Ranked variants of a minibinder against ribosomal protein uL13

The target is large ribosomal subunit protein uL13 from Pyrococcus furiosus.

Target sequence: MRIINAEGLILGRLASKVAKMLLEGEEVVIVNAEKAVITGNRDVIFKKYKQRTELRTLTNPRRGPFYPKRSDEIVRRTIRGMLPWKTDRGRKAFKRLKVYVGIPKEFQGKELETIIEAHVSRLSRPKYVTVGEVAKFLGGKF

Starting binder sequence: DDEEYEEHFENMFKNMYKWEFDDDEKFERLYRKARRAFRRNKEKYGIDTIFKIKEKFLDAYFDDEEFKFD

Structure prediction before any mutation:
């Protein structure tokens, strides 16, 4: 079991690395999901995420996206999108993933990992928002 | 399962990354390069090819590096 601290990690890079770990058979726990970052212009990011939550229609509910407004579900959904859904391997991999806002009591005091390759400090010009800020903008708590 | 891998590749890039990036023109330009690289290499690496191409795509998009994938 690997416990990954999402703080400062670029969401897309974090999710790609975690998806690979899950497909290799590892159990992964992500903590501090609200502190993961999405790079780019703040207003553009907020607009795109708002549009995603407003694309729901009753004409095709199975095709219309239900995009979560909570930080943990945003991270969880991003990782799910990187797994091969039509395979048993992908579905089993996704079951090995747990994502949390903050650090749950059961993981306090345990050794947390980071993913240096995904850290926002690697950008030469870091423009970003946290997943928590996106969730708050969408009307969620974190 | 070539169609399954191709569908997975397209879904990962178009459904997730496009919505999370603020430069649609840069995204589409780099996606075309990533798709060509995927088609050249899918028989060789399988699902791992998708993840390796994603890493190069992210480097090109965020760090302004040239997209290169054998």
């Amino acid at each position: 079991m690997r416990i990954i601290n999402a703080e400062g990690l670029i969401l897309g890079r974090l999710a790609s690395k975690v998806a690979k770990m899950l497909l290799e058979g590892e159990e992964v726990v992500i903590v501090n999901a609200e502190k993961a970052v999405i790079t780019g212009n703040r207003d553009v990011i907020f607009k795109k995420y708002k549009q995603r939550t407003e694309l729901r229609t009753l004409t095709n509910p199975r095709r219309g996206p239900f995009y979560p407004k909570r930080s943990d579900e945003i991270v969880r959904r991003t990782i799910r999108g990187m797994l091969p859904w039509k395979t048993d391997r992908g579905r089993k991999a996704f079951k090995r993933l747990k994502v949390y806002v903050g650090i749950p009591k059961e993981f306090q005091g345990k050794e947390l990992e980071t993913i240096i390759e995904a850290h926002v400090s690697r950008l030469s010009r870091p423009k970003y928002v946290t997943v928590g800020e996106v969730a708050k903008f969408l009307g969620g708590k974190f | 399962d070539d169609e399954e891998y191709e569908e997975h590749f397209e879904n990962m890039f178009k459904n997730m990354y496009k919505w999370e990036f603020d430069d649609d023109e840069k995204f589409e330009r780099l996606y075309r390069k990533a798709r060509r690289a995927f088609r050249r290499n899918k028989e060789k690496y399988g699902i791992d090819t998708i993840f390796k191409i994603k890493e190069k795509f992210l480097d090109a998009y965020f760090d302004d590096e040239e997209f290169k994938f054998d």

Nothing was measured in a laboratory: all structures are predicted, and each outcome reflects the prediction model's score for the interface.

Round 1 combines Asp22Glu, in the loop after the binder's helix 1, with Asp63Arg in helix 3, and ranks worse than the start. Asp22 had rested against target Gly40 and Val44 and hydrogen-bonded to the backbone of target Asn41, while Asp63 formed a salt bridge with target Arg13. The variant has no reliable pose. Charge repulsion or a poorly fitting longer loop side chain could be responsible. The start remains the current lead.

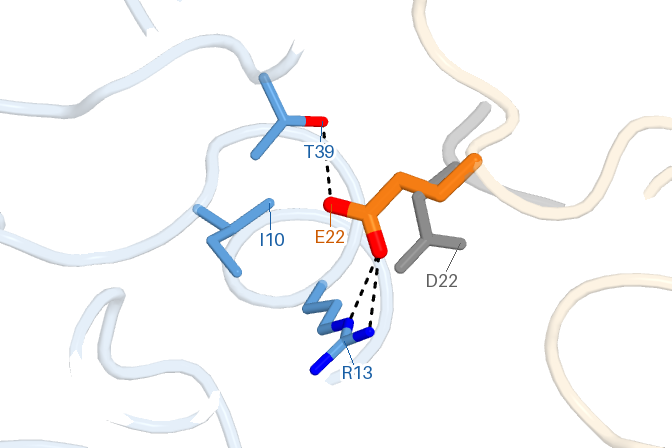
Asp22Glu, with the old binder laid onto the new pose, showing the old side chain in gray, the new in orange, and target Ile10, Arg13 and Thr39 in blue. Only one of the repeated predictions is pictured each time, with dashes for its possible hydrogen bonds; only those that persist from model to model count as bonds in the text.

Round 2 makes Tyr17Gln in helix 1 and Phe62Glu in helix 3, for a predicted gain. Tyr17 had no consistent contact, whereas the Gln17 backbone hydrogen-bonds to target Lys48. Glu62 gives up the ring's packing against target Thr39, stays against Leu123 and forms a salt bridge with Arg13. An acid plausibly suits this basic patch, though neither mutation is tested alone. Both are carried forward.

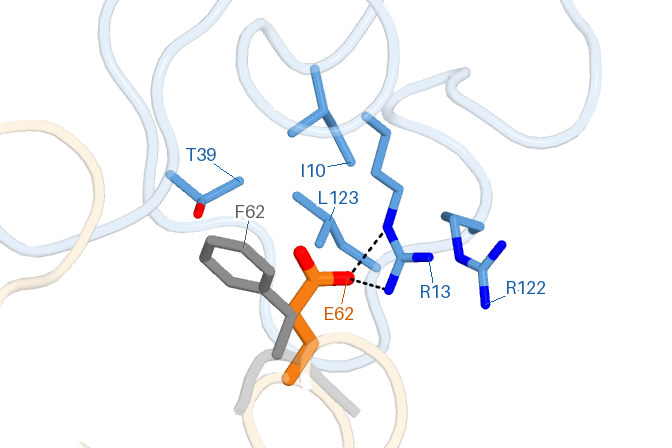
Phe62Glu with target Ile10, Arg13, Thr39, Arg122 and Leu123.

In round 3, Trp19Glu in helix 1 ranks better and joins the current lead. The tryptophan lay against target Tyr49, Arg52 and Tyr67. The glutamate lies along target Lys48, Tyr49 and Arg52 and pairs with the charge of Arg52. The salt bridge may help, but so may simply removing a bulky ring.

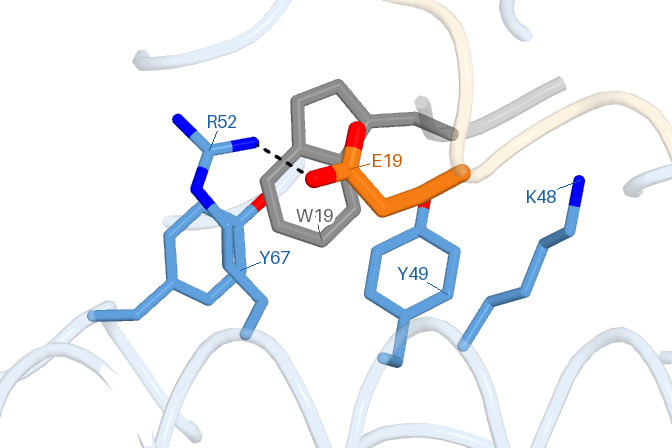
Trp19Glu with target Lys48, Tyr49, Arg52 and Tyr67.

Round 4 brings Gln17Ile and Glu19Tyr in helix 1 together with Leu58Gly in helix 3. The variant is far inferior by the score, cannot be placed with confidence and is dropped. In the current lead, Gln17 touches target Met82, Glu19 pairs with target Arg52, and Leu58 meets target Arg13 through packing and a backbone hydrogen bond. Glycine may loosen the helix and tyrosine restores bulk at position 19, but the effects cannot be separated.

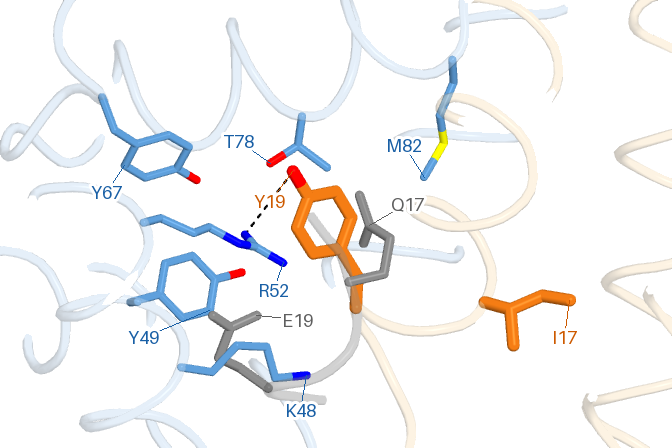
Glu19Tyr and Gln17Ile, with the old binder overlaid on the new pose, and target Lys48, Tyr49, Arg52 and Met82.

Round 5 tests Glu20Asp in helix 1, and the predicted loss is large. Glu20 had packed against target Leu11 and hydrogen-bonded to target Thr78; with aspartate, the model finds no dependable arrangement. Since the charge is unchanged, the likely problem is reach, as aspartate is one methylene shorter. Glu20 stays.

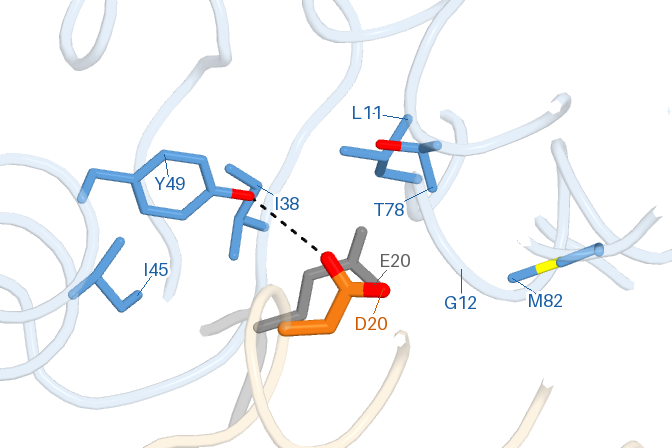
Glu20Asp with target Leu11, Gly12, Ile38 and Thr78.

Round 6, Phe51Ser in helix 3, leaves the design far less likely to bind, by the model. The ring had covered Ser16, Ala19, Lys20 and Leu23 along a target helix. Small, polar serine presumably cannot replace that packing, although the new pose is too uncertain to interpret. Phe51 is retained.

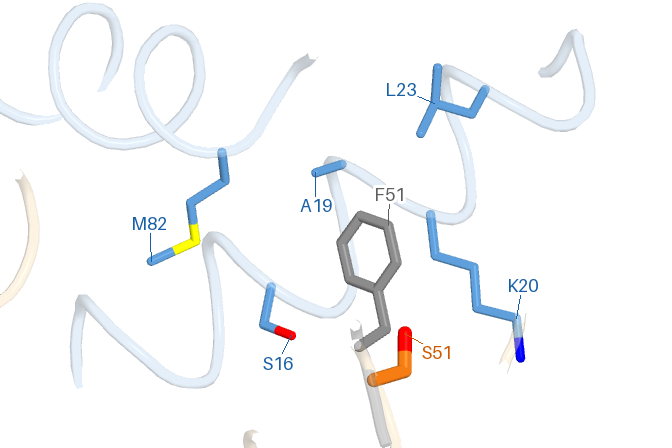
Phe51Ser with target Ser16, Ala19, Lys20, Leu23 and Met82.

Round 7 pairs Glu4Asp in helix 1 with Asp22Gly in the loop, ranks far worse and is set aside. Glu4 had touched target Thr87, and Asp22 had fitted against target Gly40, Asn41 and Val44, bonding to the Asn41 backbone. No trustworthy pose emerges. Together with round 1, this suggests that Asp22 anchors the loop, although a second mutation is present each time.

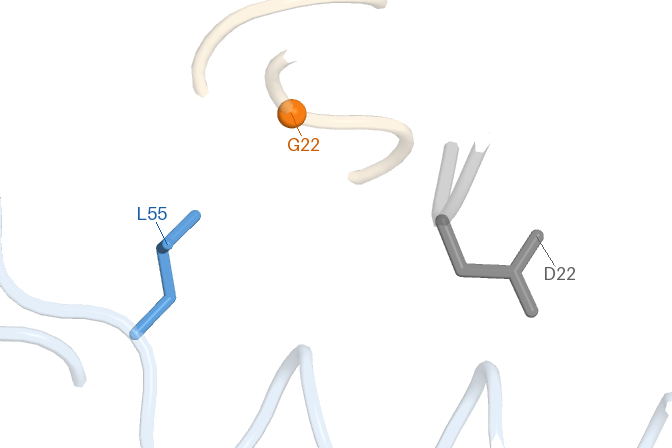
Asp22Gly, with the old binder superimposed on the new pose, and target Leu55.

Round 8 introduces Asn11Val in helix 1 and Glu62Gln in helix 3, with essentially no change in rank. Asn11 only grazed target Gly81, and valine has no regular partner. Gln62 replaces the salt bridge with hydrogen bonds to target Arg13 and Thr39, which may compensate for the missing charge. Neither mutation is kept.

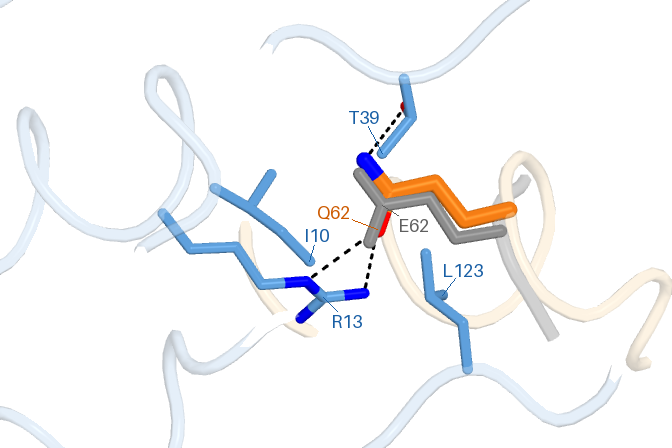
Glu62Gln with target Ile10, Arg13, Thr39 and Leu123.

In round 9, Glu7Trp in helix 1 and Asp24Tyr in helix 2 produce a large predicted loss. Glu7 had formed a salt bridge with target Lys86, and Asp24 with target Lys48. Neutral aromatic rings cannot preserve these pairs, and the binder's placement becomes uncertain. The Glu7 bridge disappeared without penalty in round 8, so losing Asp24 or adding bulk may matter more. Both acids stay.

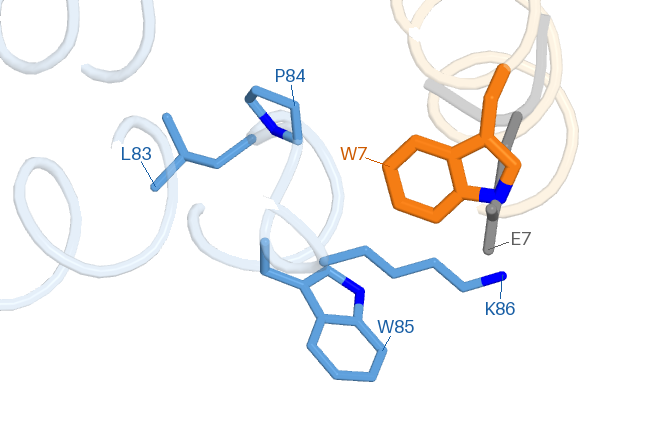
Glu7Trp with target Leu83, Pro84, Trp85 and Lys86.

Round 10 combines Glu19Lys in helix 1 with Lys54Phe and Asp63Glu in helix 3. The result is superior by the score and becomes the current lead. Lys19 lacks the bridge to target Arg52 but packs against target Tyr49 and Thr78. It also hydrogen-bonds to the backbone of target Arg77 and, through its own backbone, to Tyr49. Phe54 settles onto target Ser16 and Met82, which lysine only brushed. Glu63 hydrogen-bonds to target Ser124, whereas aspartate had only marginal contact with target Arg13 and Leu123. Any of these could contribute, and an acid at position 19 appears dispensable.

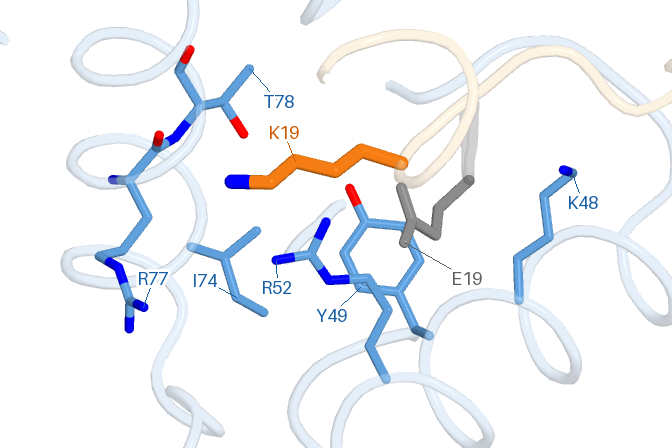
Glu19Lys with target Tyr49, Arg52, Arg77 and Thr78.

Round 11, Lys19Ile in helix 1 with Leu58Phe in helix 3, ranks slightly better, and both are carried forward. Ile19 keeps its backbone bond to target Tyr49 and its packing against Thr78. Phe58 extends leucine's contact with target Arg13 to Ile10 and Gly12. Elsewhere, binder Glu20 gains hydrogen bonds to target Thr39, while binder Glu63 loses those to Ser124. The small gain may be the balance of these shifts.

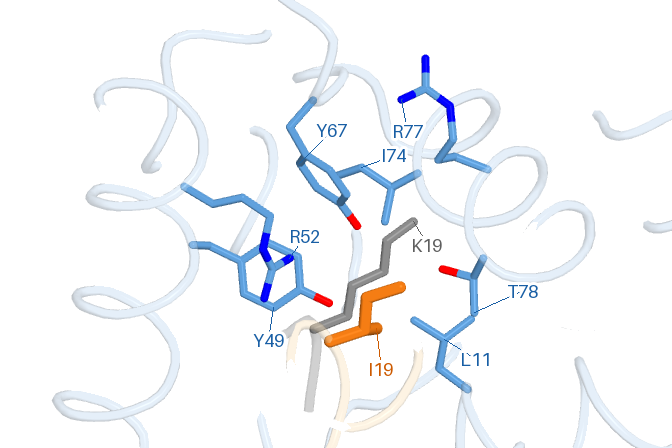
Lys19Ile with target Leu11, Tyr49, Arg52, Arg77 and Thr78.

Round 12 makes His8Met in helix 1 and Phe54Met in helix 3, and comes out about level with the current lead, which stands. Met8 still touches target Pro84 but lacks histidine's contact with Leu83 and its bond to the Met82 backbone. Met54 retains target Met82 while releasing Gly12 and Ser16. The contacts do not explain why these losses cost so little.

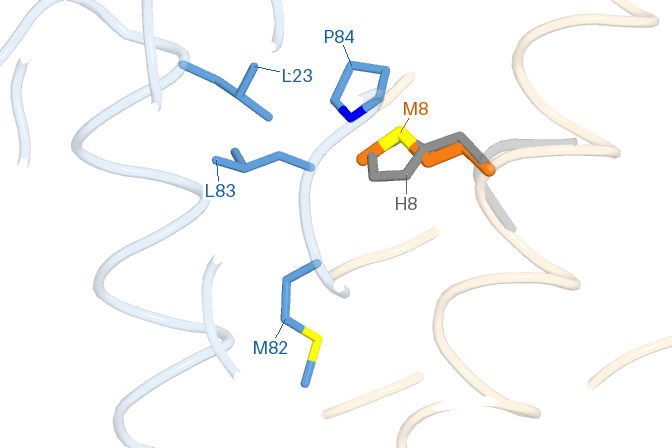
His8Met with target Leu23, Met82, Leu83 and Pro84.

In round 13, Phe51Tyr in helix 3 is about equal by the score and is not adopted. Tyrosine stays against target Ala19 and Leu23, loses Ser16 and Lys20, and hydrogen-bonds to the backbone of target Met82. Set beside the serine result, this suggests that the large ring matters and that a hydroxyl adds no net benefit.

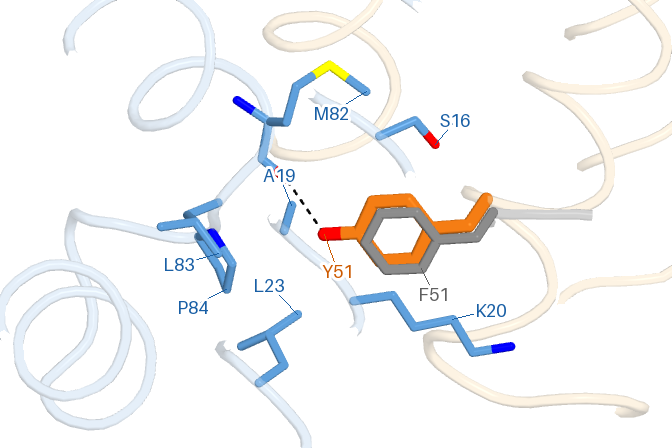
Phe51Tyr with target Ser16, Ala19, Lys20, Leu23 and Met82.

Round 14 applies Phe58Leu in helix 3, and the ranking hardly moves. Leucine contacts target Arg13 but not Ile10 or Gly12, so the ring's wider coverage seems to add little. This hints that Ile19 supplied the gain in round 11, though that margin was slight. The current lead keeps Phe58.

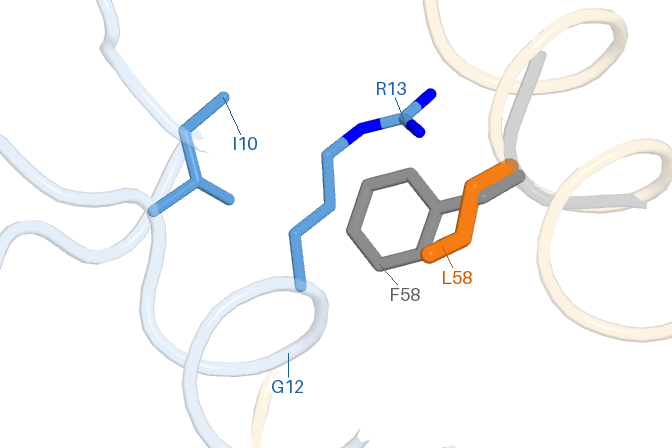
Phe58Leu with target Ile10, Gly12 and Arg13.

Round 15 tests Lys18Asp in helix 1, which gives a slight predicted gain and is kept. The Lys18 backbone had hydrogen-bonded to target Arg52, whereas Asp18 only skims target Lys48, Tyr49 and Arg52. Binder Ile47 also picks up contact with target Leu23. The contacts at position 18 do not explain the gain, but a negative charge may suit these basic surroundings better.

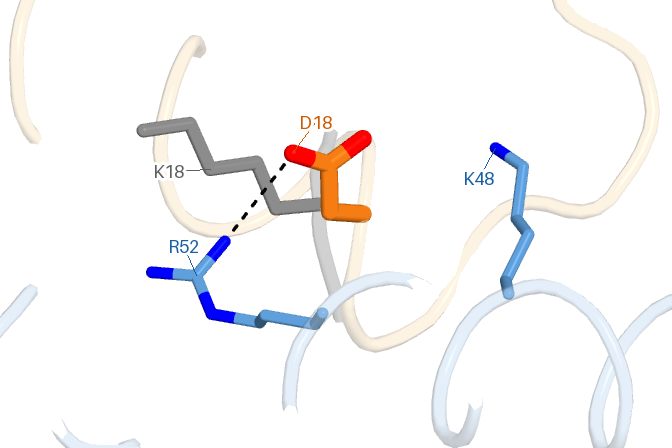
Lys18Asp with target Lys48 and Arg52.

The round 15 design is the best overall. It ranks far better than the start, has a confidently predicted interface, and carries Tyr17Gln, Lys18Asp, Trp19Ile, Lys54Phe, Leu58Phe, Phe62Glu and Asp63Glu.

Final binder sequence: DDEEYEEHFENMFKNMQDIEFDDDEKFERLYRKARRAFRRNKEKYGIDTIFKIFEKFFDAYEEDEEFKFD

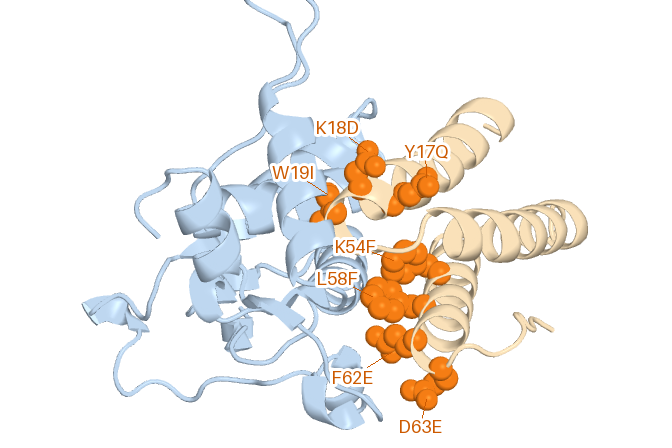
The final complex, with the target pale blue, the binder pale orange and side chains that differ from the start as orange spheres.

Against this target, the predictions favor hydrophobic packing bordered by acids. On binder helix 3, they favor Phe or Tyr at position 51 over target Ala19 and Leu23, and accept Phe or Met at 54 and Phe or Leu at 58. Binder Asp48, Glu55, Asp59 and Glu62 meet the positive charges of target Lys20, Lys17, Arg13 and Arg122, although glutamine is tolerated at 62. On helix 1, Met12 and Met16 cover target Met82, and the model prefers glutamate's reach at 20, a non-aromatic residue such as isoleucine at 19 and, slightly, aspartate over lysine at 18.

The clearest changes to avoid are shortening binder Glu20 and shrinking Phe51 to serine. On the less certain evidence of combined mutations, the predictions also disfavor replacing Asp22, placing glycine at 58 or arginine at 63, and exchanging the acids at 7 and 24 for aromatic rings.